# Residue Swaps in a Minibinder for Acyl Carrier Protein

The target is acyl carrier protein from Actinocrinis sp.

Target sequence: MNARMLTLAPEQREAALREWLVHRLARYLGRLDIDPLVPLAEYGIDSLVALNLYGDVEEELGLPVDVTVVLDYPTVAALAEHLSQQADDSRAQSGTIAPGGTPPRDGRNSERSRP

Starting binder, the first parent sequence: SRTMTEKLINFIKKALERVDDPDMKEILRSLLRIAEKLKKKGVDESDERVQDLLSSIFDIAMDIVKIMKALKAAQ

Computed backbone of the complex, before any changes:
């Protein structure tokens, strides 16, 4: 499941990650009303929810997630965007150089300035 | 899927890779030893006291990461 999500086009992958994160948080919190634009702190998440989220993201996506990811991306929307971009970097890295130097490739699809 | 104790152990190991300050590393190593002992004991993670202990360990480890991030940003 997670590997298939990471092979989606960037916009679809970001949307799928948002839905996955919402579903996980809804389960941790026993709520159905997680808004991707609301800071997670406003839902009253505690340390164990944050730990579960970090661990599930790392395990389910198989990405080298930084320990500060929940601090740096405090909404579902921000976190999904980051993880989607990180998946791009990991996919490029499996056939190219180390991350940190590669810009997003999908922003230069062939339809943009070619004809 | 991994238990909360296993997630905590992995988190502390990753924090150790990030933190350079030797005193903060020693605190993280102490927290790691505690978390590994809890895993070996096979603690019941539905027990509220176990949850409180895991939460406290995580909070301290995360606070160390926050402090080190703030100090690097001040450079």
């Amino acid at each position: 499941m997670n590997a298939r999500m990471l092979t989606l086009a960037p916009e679809q992958r970001e949307a799928a990650l948002r839905e996955w994160l919402v579903h996980r948080l809804a389960r941790y919190l026993g709520r159905l009303d997680i808004d991707p634009l609301v800071p997670l702190a406003e839902y009253g998440i505690d340390s164990l929810v944050a730990l579960n989220l970090y661990g599930d993201v790392e395990e389910e996506l198989g990405l080298p997630v930084d320990v500060t990811v929940v601090l740096d991306y405090p909404t579902v929307a921000a976190l999904a965007e980051h993880l989607s971009q990180q998946a791009d970097d990991s996919r490029a890295q499996s056939g190219t150089i180390a991350p940190g130097g590669t810009p997003p490739r999908d922003g230069r699809n062939s339809e943009r300035s070619r004809p | 899927s991994r238990t909360m104790t296993e997630k905590l152990i992995n988190f502390i190991k990753k924090a150790l890779e990030r933190v350079d300050d030797p005193d903060m590393k020693e605190i993280l190593r102490s927290l790691l030893r505690i978390a590994e002992k809890l895993k070996k004991k096979g603690v019941d993670e539905s027990d509220e006291r176990v949850q409180d202990l895991l939460s406290s360990i995580f909070d301290i480890a995360m606070d160390i990461v926050k402090i080190m991030k703030a100090l690097k940003a001040a450079q």

Every structure and every outcome below is computed, a model's opinion of the interface and not a laboratory measurement.

## 1. K7->E + F58->L

Q: K7 sits on the binder's first helix and F58 on its third. What happens when K7 becomes glutamate and F58 becomes leucine?

A: The modelled interaction gets weaker, so the parent sequence stays. K7 had a salt bridge with the target's D56, an H-bond to N52, and contact with L51 and G55. E7 only rests against L51 and N52. L58 still meets S47 and L51, but trades A50 for L48. A likely factor is charge: glutamate cannot attract the acidic D56 as lysine does. The two swaps are not separated here.

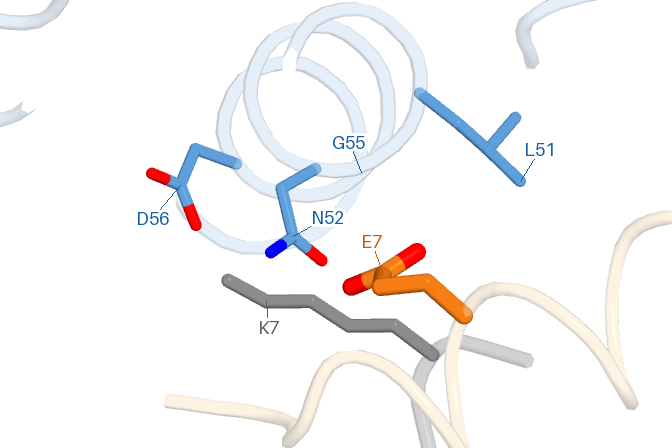
K7->E in close-up, with the old side chain gray, the new one orange and target residues L51, N52, G55 and D56 blue. In every panel, a dashed line is a polar contact in that particular model; the description keeps to bonds found in a majority of the models.

## 2. S1->N + K14->W + F58->L + V65->M

Q: This variant changes the N-terminal loop (S1), helix 1 (K14) and helix 3 (F58, V65). How does it compare with the same parent sequence?

A: It loses ground: the modelled interaction gets weaker, and none of the swaps is kept. W14 leaves V67 for V65 and D66, and its side chain H-bonds to the backbone of V65. M65 moves from V67 to T68, while N1 stays at the edge of E59, much as S1 did. L58 again gives up A50 for L48. Perhaps leucine, lacking F58's aromatic ring, fills that spot less well, but four swaps together leave the cause open.

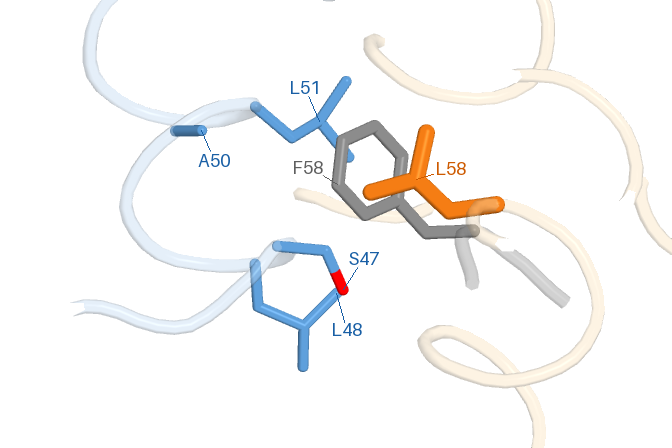
F58->L in close-up, with target residues S47, L48, A50 and L51.

## 3. K7->E + N10->A + Q51->G + F58->M

Q: Two swaps fall on helix 1 (K7, N10) and two on helix 3 (Q51, F58). Where does the prediction go?

A: Much weaker is the verdict on the modelled interaction, and the parent sequence is unchanged. E7 keeps L51 but now lies near the target's E59, also negative. A10 loses the H-bond N10 made to E58, and G51 has almost no hold on L48. M58 touches S47, L48 and L51, without A50. Repulsion between E7 and E59 may contribute, though no single swap can be blamed.

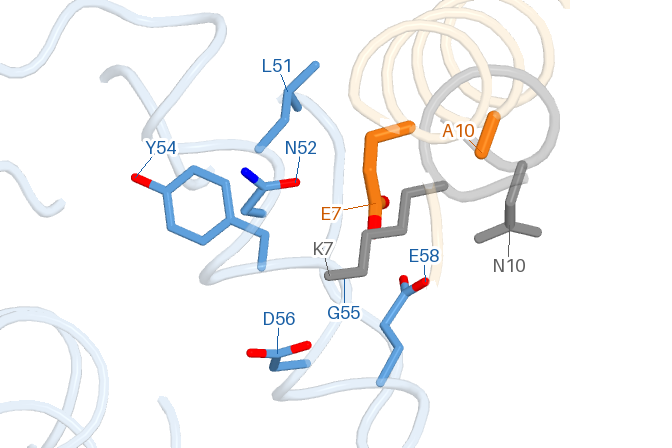
K7->E and N10->A in close-up, with target residues L51, N52, Y54, G55, D56 and E58.

## 4. M4->H + N10->D + R18->K + M62->E

Q: M4, N10 and R18 lie along helix 1, and M62 is on helix 3. What does changing all four do?

A: The modelled interaction gets much weaker, and the parent sequence carries on. The model cannot place this variant dependably, so its new contacts cannot be read. In the parent, M4 covers L48 and N52, N10 H-bonds to E58, R18 pairs with D66 and H-bonds to T68, and M62 rests on L71. One possible reason is that D10 and E62 add negative charge to a binder facing many acidic residues.

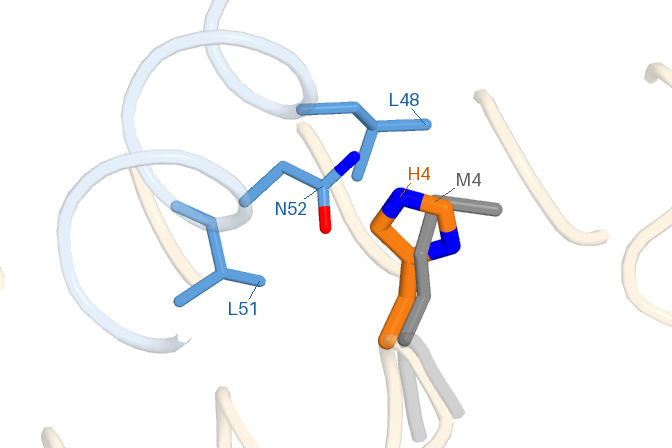
M4->H in close-up, with target residues L48, L51 and N52.

## 5. N10->H

Q: N10, on helix 1, H-bonds to the target's E58. What if it alone becomes histidine?

A: Hardly anything moves; the modelled interaction stays about the same, and the swap is not carried forward. H10 keeps the H-bond to E58 and also lies against that residue. Histidine is polar like asparagine, which probably explains why it can stand in at this position without a clear gain or loss.

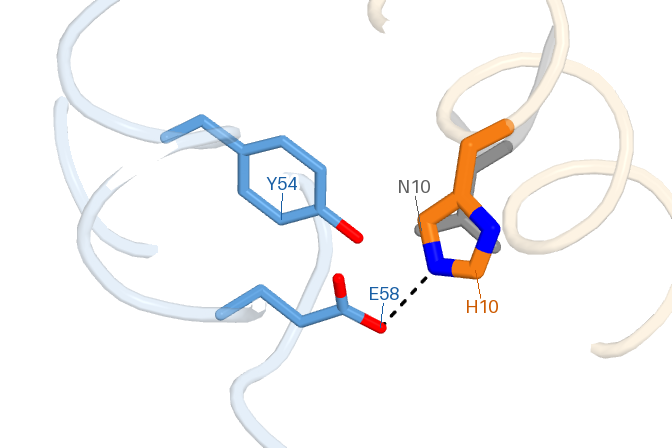
N10->H in close-up, with target residues Y54 and E58.

## 6. L8->I + K69->Y

Q: L8 is on helix 1, and K69 is near the end of helix 3. How does this pair of swaps fare?

A: Badly, by the model's account: the interaction gets much weaker, and the parent sequence stays. I8 still touches L51, as L8 did. K69 had a salt bridge with D72; Y69 keeps only an H-bond there, while resting on T68 and L71. Elsewhere, Q51 loses L48, F58 loses A50 and M62 loses L71. The missing positive charge beside D72 is a plausible cause, but the pair was not split.

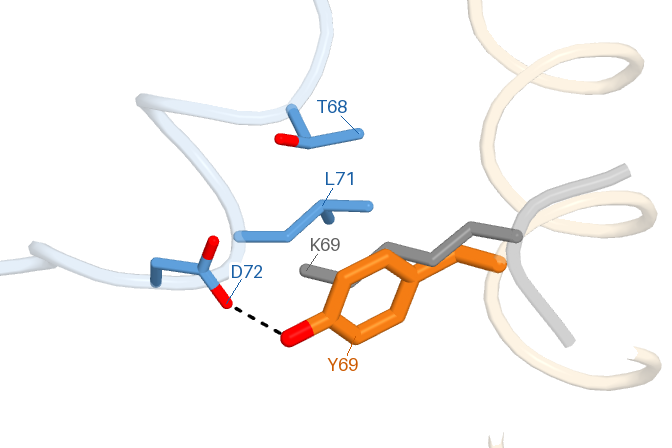
K69->Y in close-up, with target residues T68, L71 and D72.

## 7. K7->S + L8->T + K14->W + V65->L

Q: Three neighbouring stretches of helix 1 and one helix 3 position change here. Does the interface tolerate it?

A: Not in the prediction, where the modelled interaction gets much weaker and nothing is adopted. With no trustworthy placement, the new side chains' contacts are unknown. The parent has K7 at L51, N52, G55 and D56, L8 on L51, and both K14 and V65 on V67. S7 and T8 are small and polar, so they may give up both charge and nonpolar surface, though the other swaps could matter too.

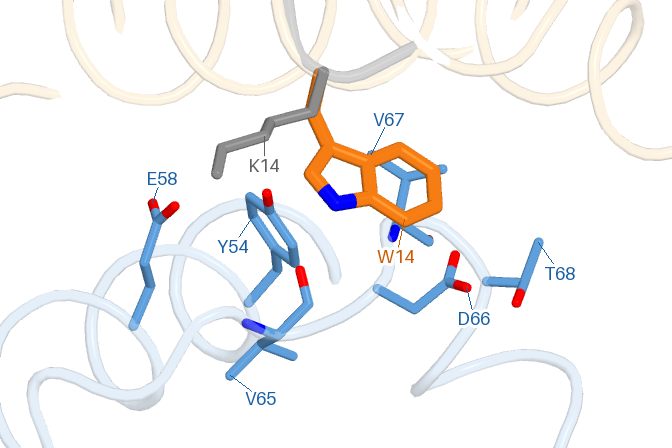
K14->W in close-up, with the variant laid onto the earlier design's pose and target residues Y54, E58, V65, D66, V67 and T68.

## 8. L8->V

Q: L8 faces L51 from helix 1. What does a slightly smaller nonpolar residue do there?

A: The modelled interaction gets weaker, and since this is a lone swap, the change belongs to it. V8 still touches L51. K14's side chain gains an H-bond to the backbone of V65, but F58 loses its contact with A50. Valine's smaller side chain probably covers L51 less fully. The parent sequence keeps L8.

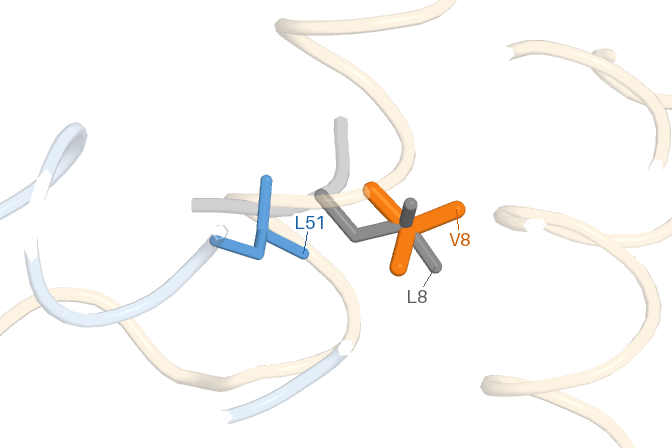
L8->V in close-up, with target residue L51.

## 9. R2->E + L8->A + M62->L + K66->M

Q: R2 is in the loop before helix 1, L8 is on that helix, and M62 and K66 are on helix 3. What comes of changing them together?

A: A much weaker modelled interaction, with the parent sequence retained. The placement is too uncertain to compare contacts. What is at stake is clear from the parent: R2 forms salt bridges with E58 and E59, L8 meets L51, and both M62 and K66 lie on L71. E2 would bring negative charge towards two glutamates, a likely but unproven problem.

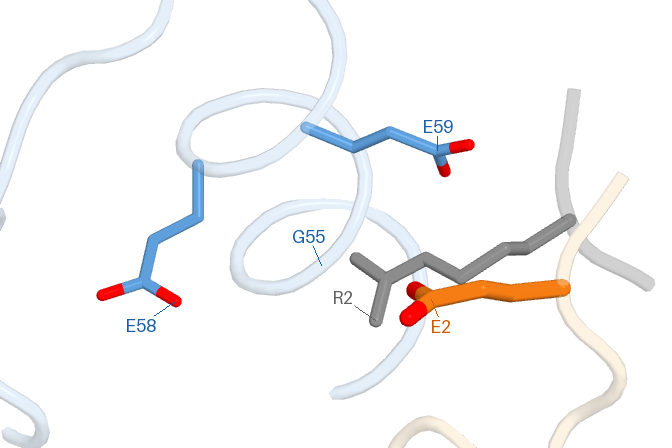
R2->E in close-up, with target residues G55, E58 and E59.

## 10. R2->M

Q: Now R2 changes alone, to an uncharged, mostly nonpolar residue. How does the model respond?

A: It favors the swap: the modelled interaction gets stronger, and M2 joins the parent sequence. The salt bridges with E58 and E59 disappear, as does the side chain's H-bond to the backbone of G55. M2 still rests on E59, and its own backbone keeps an H-bond there. Elsewhere, K14 H-bonds to the backbone of V65, R18 reaches V67 and M62 reaches Y54, while N10 loses E58. These contacts do not fully explain the gain.

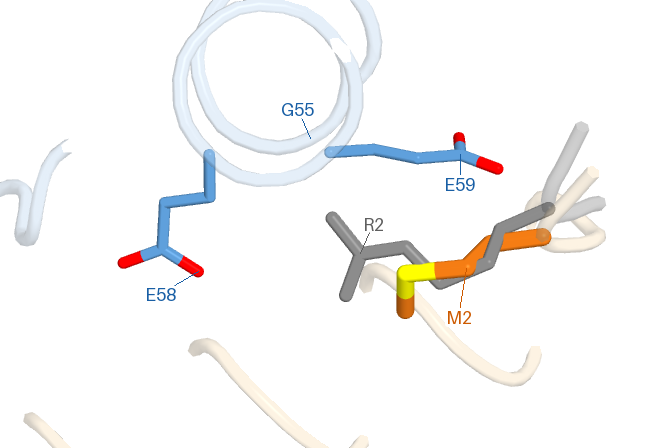
R2->M in close-up, with target residues G55, E58 and E59.

## 11. K66->Y

Q: K66, on helix 3, lies against L71. With M2 in place, what does tyrosine do at position 66?

A: Here the modelled interaction gets much weaker, and K66 remains. Y66 has no lasting contact with the target. The additions seen with M2 also vanish: K14 to the V65 backbone, R18 to V67 and M62 to Y54. The bulky, rigid ring of tyrosine may fit poorly where a long, flexible lysine could lie along L71.

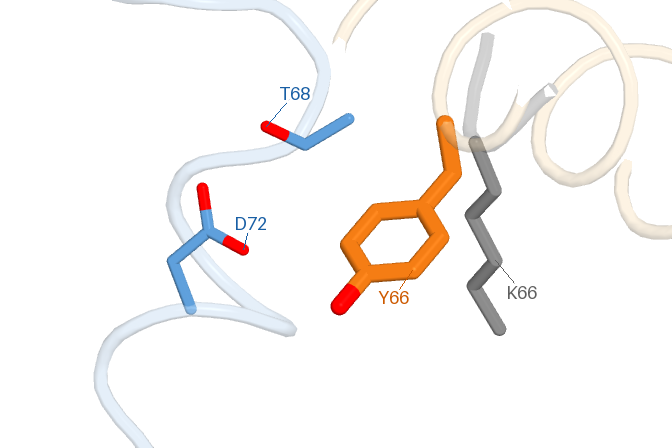
K66->Y in close-up, with the old binder laid onto the new pose and target residues T68 and D72.

## 12. M4->L + L54->V + F58->Y + K66->R

Q: One helix 1 swap joins three on helix 3, each to a fairly similar residue. What is the effect on the parent sequence?

A: The modelled interaction gets stronger, and all four swaps are carried forward. L4 keeps L48 but drops L51 and N52. V54 settles on L48, which L54 only grazed. Y58 holds S47, A50 and L51 while losing Y54, and R66 stays on L71. Keeping an aromatic ring at 58 may help preserve its contacts. The gain belongs to the group, since no variant divides it.

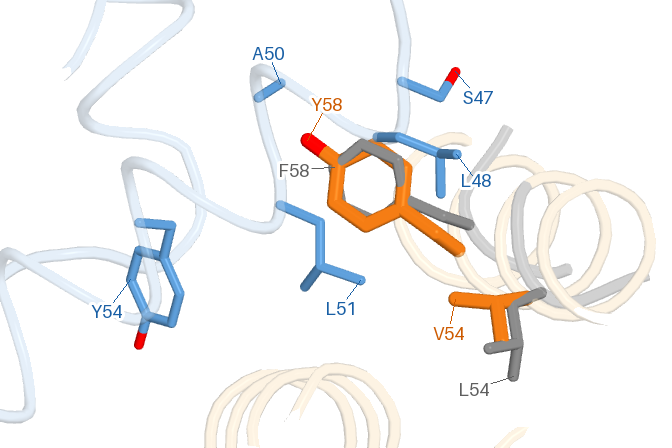
F58->Y and L54->V in close-up, with target residues S47, L48, A50, L51 and Y54.

## 13. K14->E + Q51->N

Q: In the current parent, K14 on helix 1 forms a salt bridge with E58 and touches V67. Q51, on helix 3, touches L48. What do these two swaps do?

A: Together they make the modelled interaction much weaker, so neither is kept. E14 still touches V67 but now sits near E58, negative beside negative. N51 keeps L48, and N10 loses its H-bond to E58. Charge repulsion at position 14 is the likelier culprit, although N51 was not tested apart.

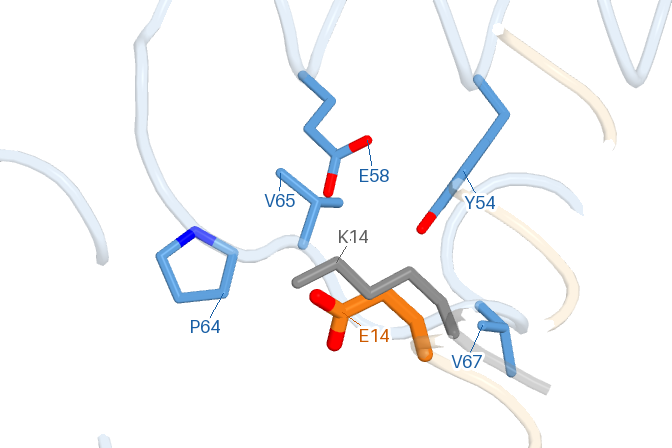
K14->E in close-up, with target residues Y54, E58, P64, V65 and V67.

## 14. S55->A

Q: S55, on helix 3, grazes S47 and L48. Does removing its hydroxyl group matter?

A: Very little; the modelled interaction holds level, and S55 stays in the parent sequence. A55 sits more firmly on L48 but no longer touches S47. Both side chains are small, which probably keeps the effect of the swap small as well.

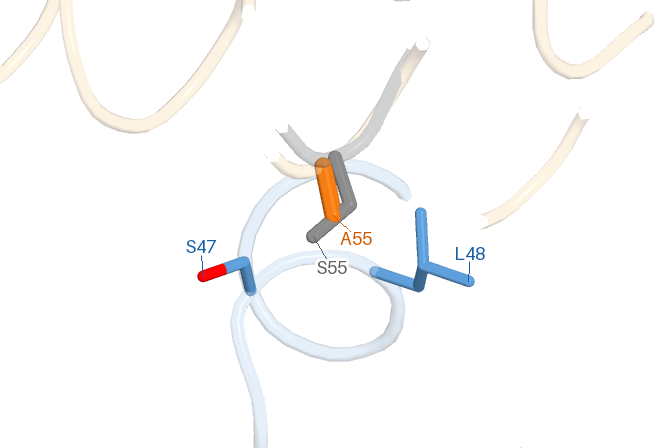
S55->A in close-up, with target residues S47 and L48.

## 15. N10->L + M68->Y

Q: N10 returns, this time to leucine, along with M68 on helix 3, which has no lasting target contact. What does the model make of the pair?

A: The modelled interaction gets stronger, and both swaps enter the parent sequence. L10 gives up the H-bond to E58 but lies against the same residue, perhaps through the nonpolar part of that glutamate's side chain. Y68, like M68, makes no lasting contact. That points towards position 10, yet the swaps were never separated, so the credit is shared.

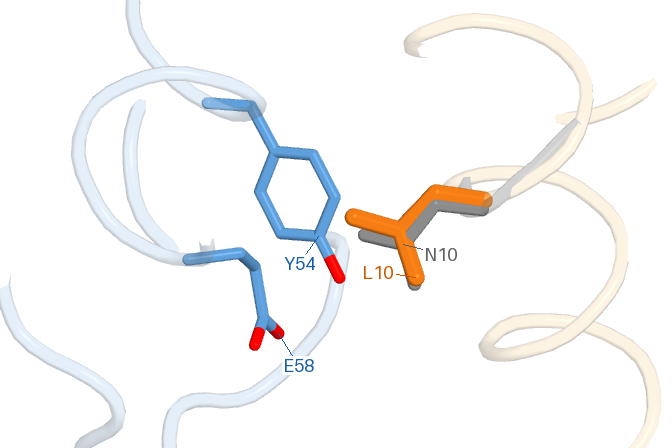
N10->L in close-up, with target residues Y54 and E58.

## 16. S1->K + F11->I + M62->N + R66->F

Q: This variant alters the loop (S1), helix 1 (F11) and helix 3 (M62, R66). Can the interface absorb it?

A: The prediction says no: the modelled interaction gets much weaker, and the parent sequence stands. No reliable placement emerges, so only the old contacts can be described. F11 touches L51, Y54 and V67, M62 covers T68 and L71, R66 lies on L71, and S1 is at the fringe of E59. Losing F11's aromatic ring may hurt, but it is one change among four.

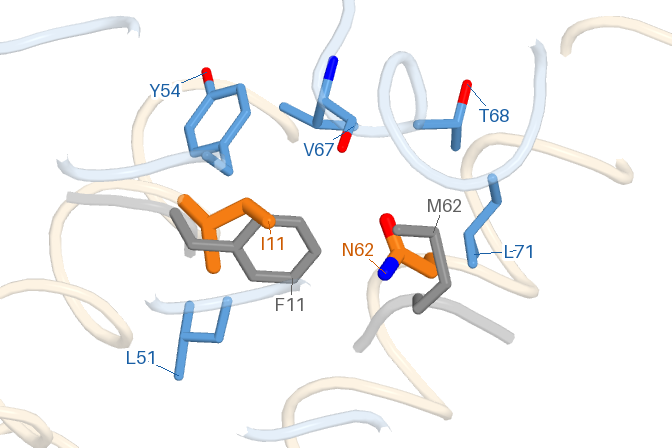
F11->I and M62->N in close-up, with target residues L51, Y54, V67, T68 and L71.

## 17. K69->H

Q: K69 now forms salt bridges with D66 and D72 and an H-bond to T68. What if it alone becomes histidine?

A: The modelled interaction gets weaker, and K69 is retained. H69 keeps only a faint touch on T68; both salt bridges are gone. Histidine is shorter than lysine and often uncharged near neutral pH, so it is probably a poorer partner for two aspartates.

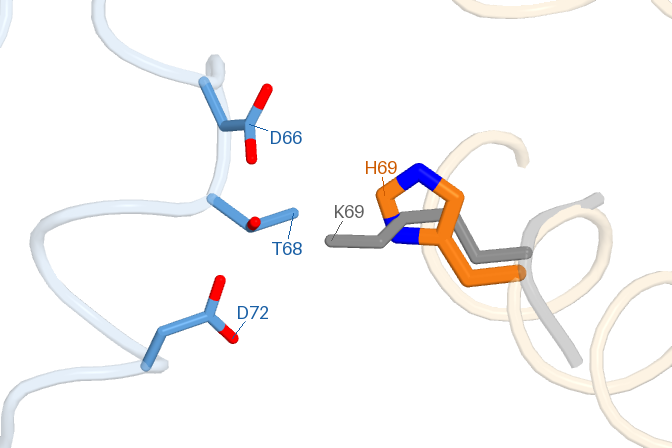
K69->H in close-up, with target residues D66, T68 and D72.

## 18. S1->M + Y58->V

Q: S1 is at the start of the loop, and Y58 is on helix 3 against S47, A50 and L51. What do these swaps do together?

A: They leave the modelled interaction much weaker, and the parent sequence does not change. M1 gains a backbone H-bond to E59, and V65 reaches T68. V58, however, keeps S47 and L51 but loses A50. Valine is smaller and has no ring, a plausible reason for the drop, though S1 changed at the same time.

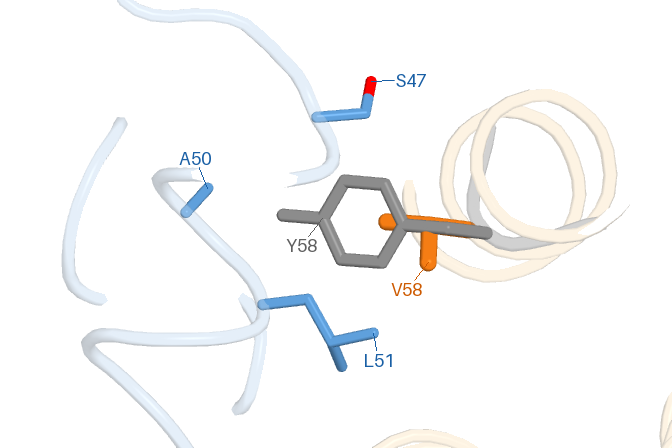
Y58->V in close-up, with target residues S47, A50 and L51.

## The design that comes out on top

The best variant is the one from trial 15. It carries M2, L4, L10, V54, Y58, R66 and Y68, and its modelled interaction is much stronger than the starting design's.

Final sequence: SMTLTEKLILFIKKALERVDDPDMKEILRSLLRIAEKLKKKGVDESDERVQDLVSSIYDIAMDIVRIYKALKAAQ

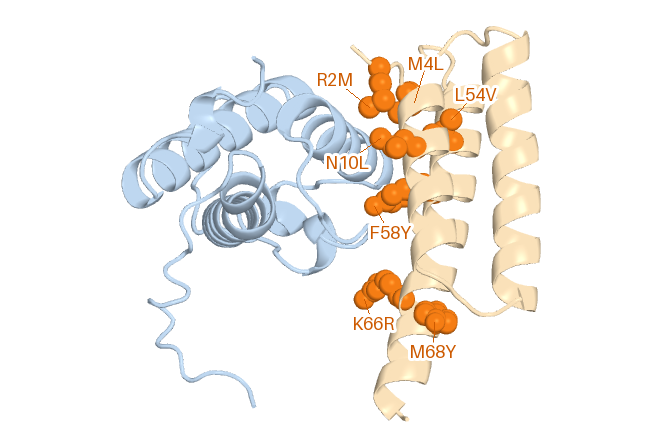
The whole final complex, with the target pale blue, the binder pale orange, and the side chains that differ from the start shown as orange spheres.

## What this target wants from a binder

The predictions favor a nonpolar core ringed by well-placed positive charge. In the core, L4, L8, F11, V54 and Y58 cover the target's L48, L51 and neighbours. Position 8 favors leucine: valine alone weakens the prediction. Position 58 seems to want an aromatic ring, since leucine, methionine and valine all appear in weaker variants, though always with other swaps.

Around that core, K7 answers D56, R18 answers D66, and K69 answers D66 and D72. Lysine at 69 is well supported, because histidine alone does worse. Position 66 favors a long basic residue over L71: tyrosine alone does much worse, while arginine arrives in a successful group.

Charge is not needed everywhere. M2 alone improves on R2 despite losing salt bridges, and L10 comes with a gain shared with Y68. What to avoid is negative charge facing the target's acidic residues: glutamate at 2, 7 or 14 appears only in weaker variants, always in company. M62 is also best left alone, with the same caution.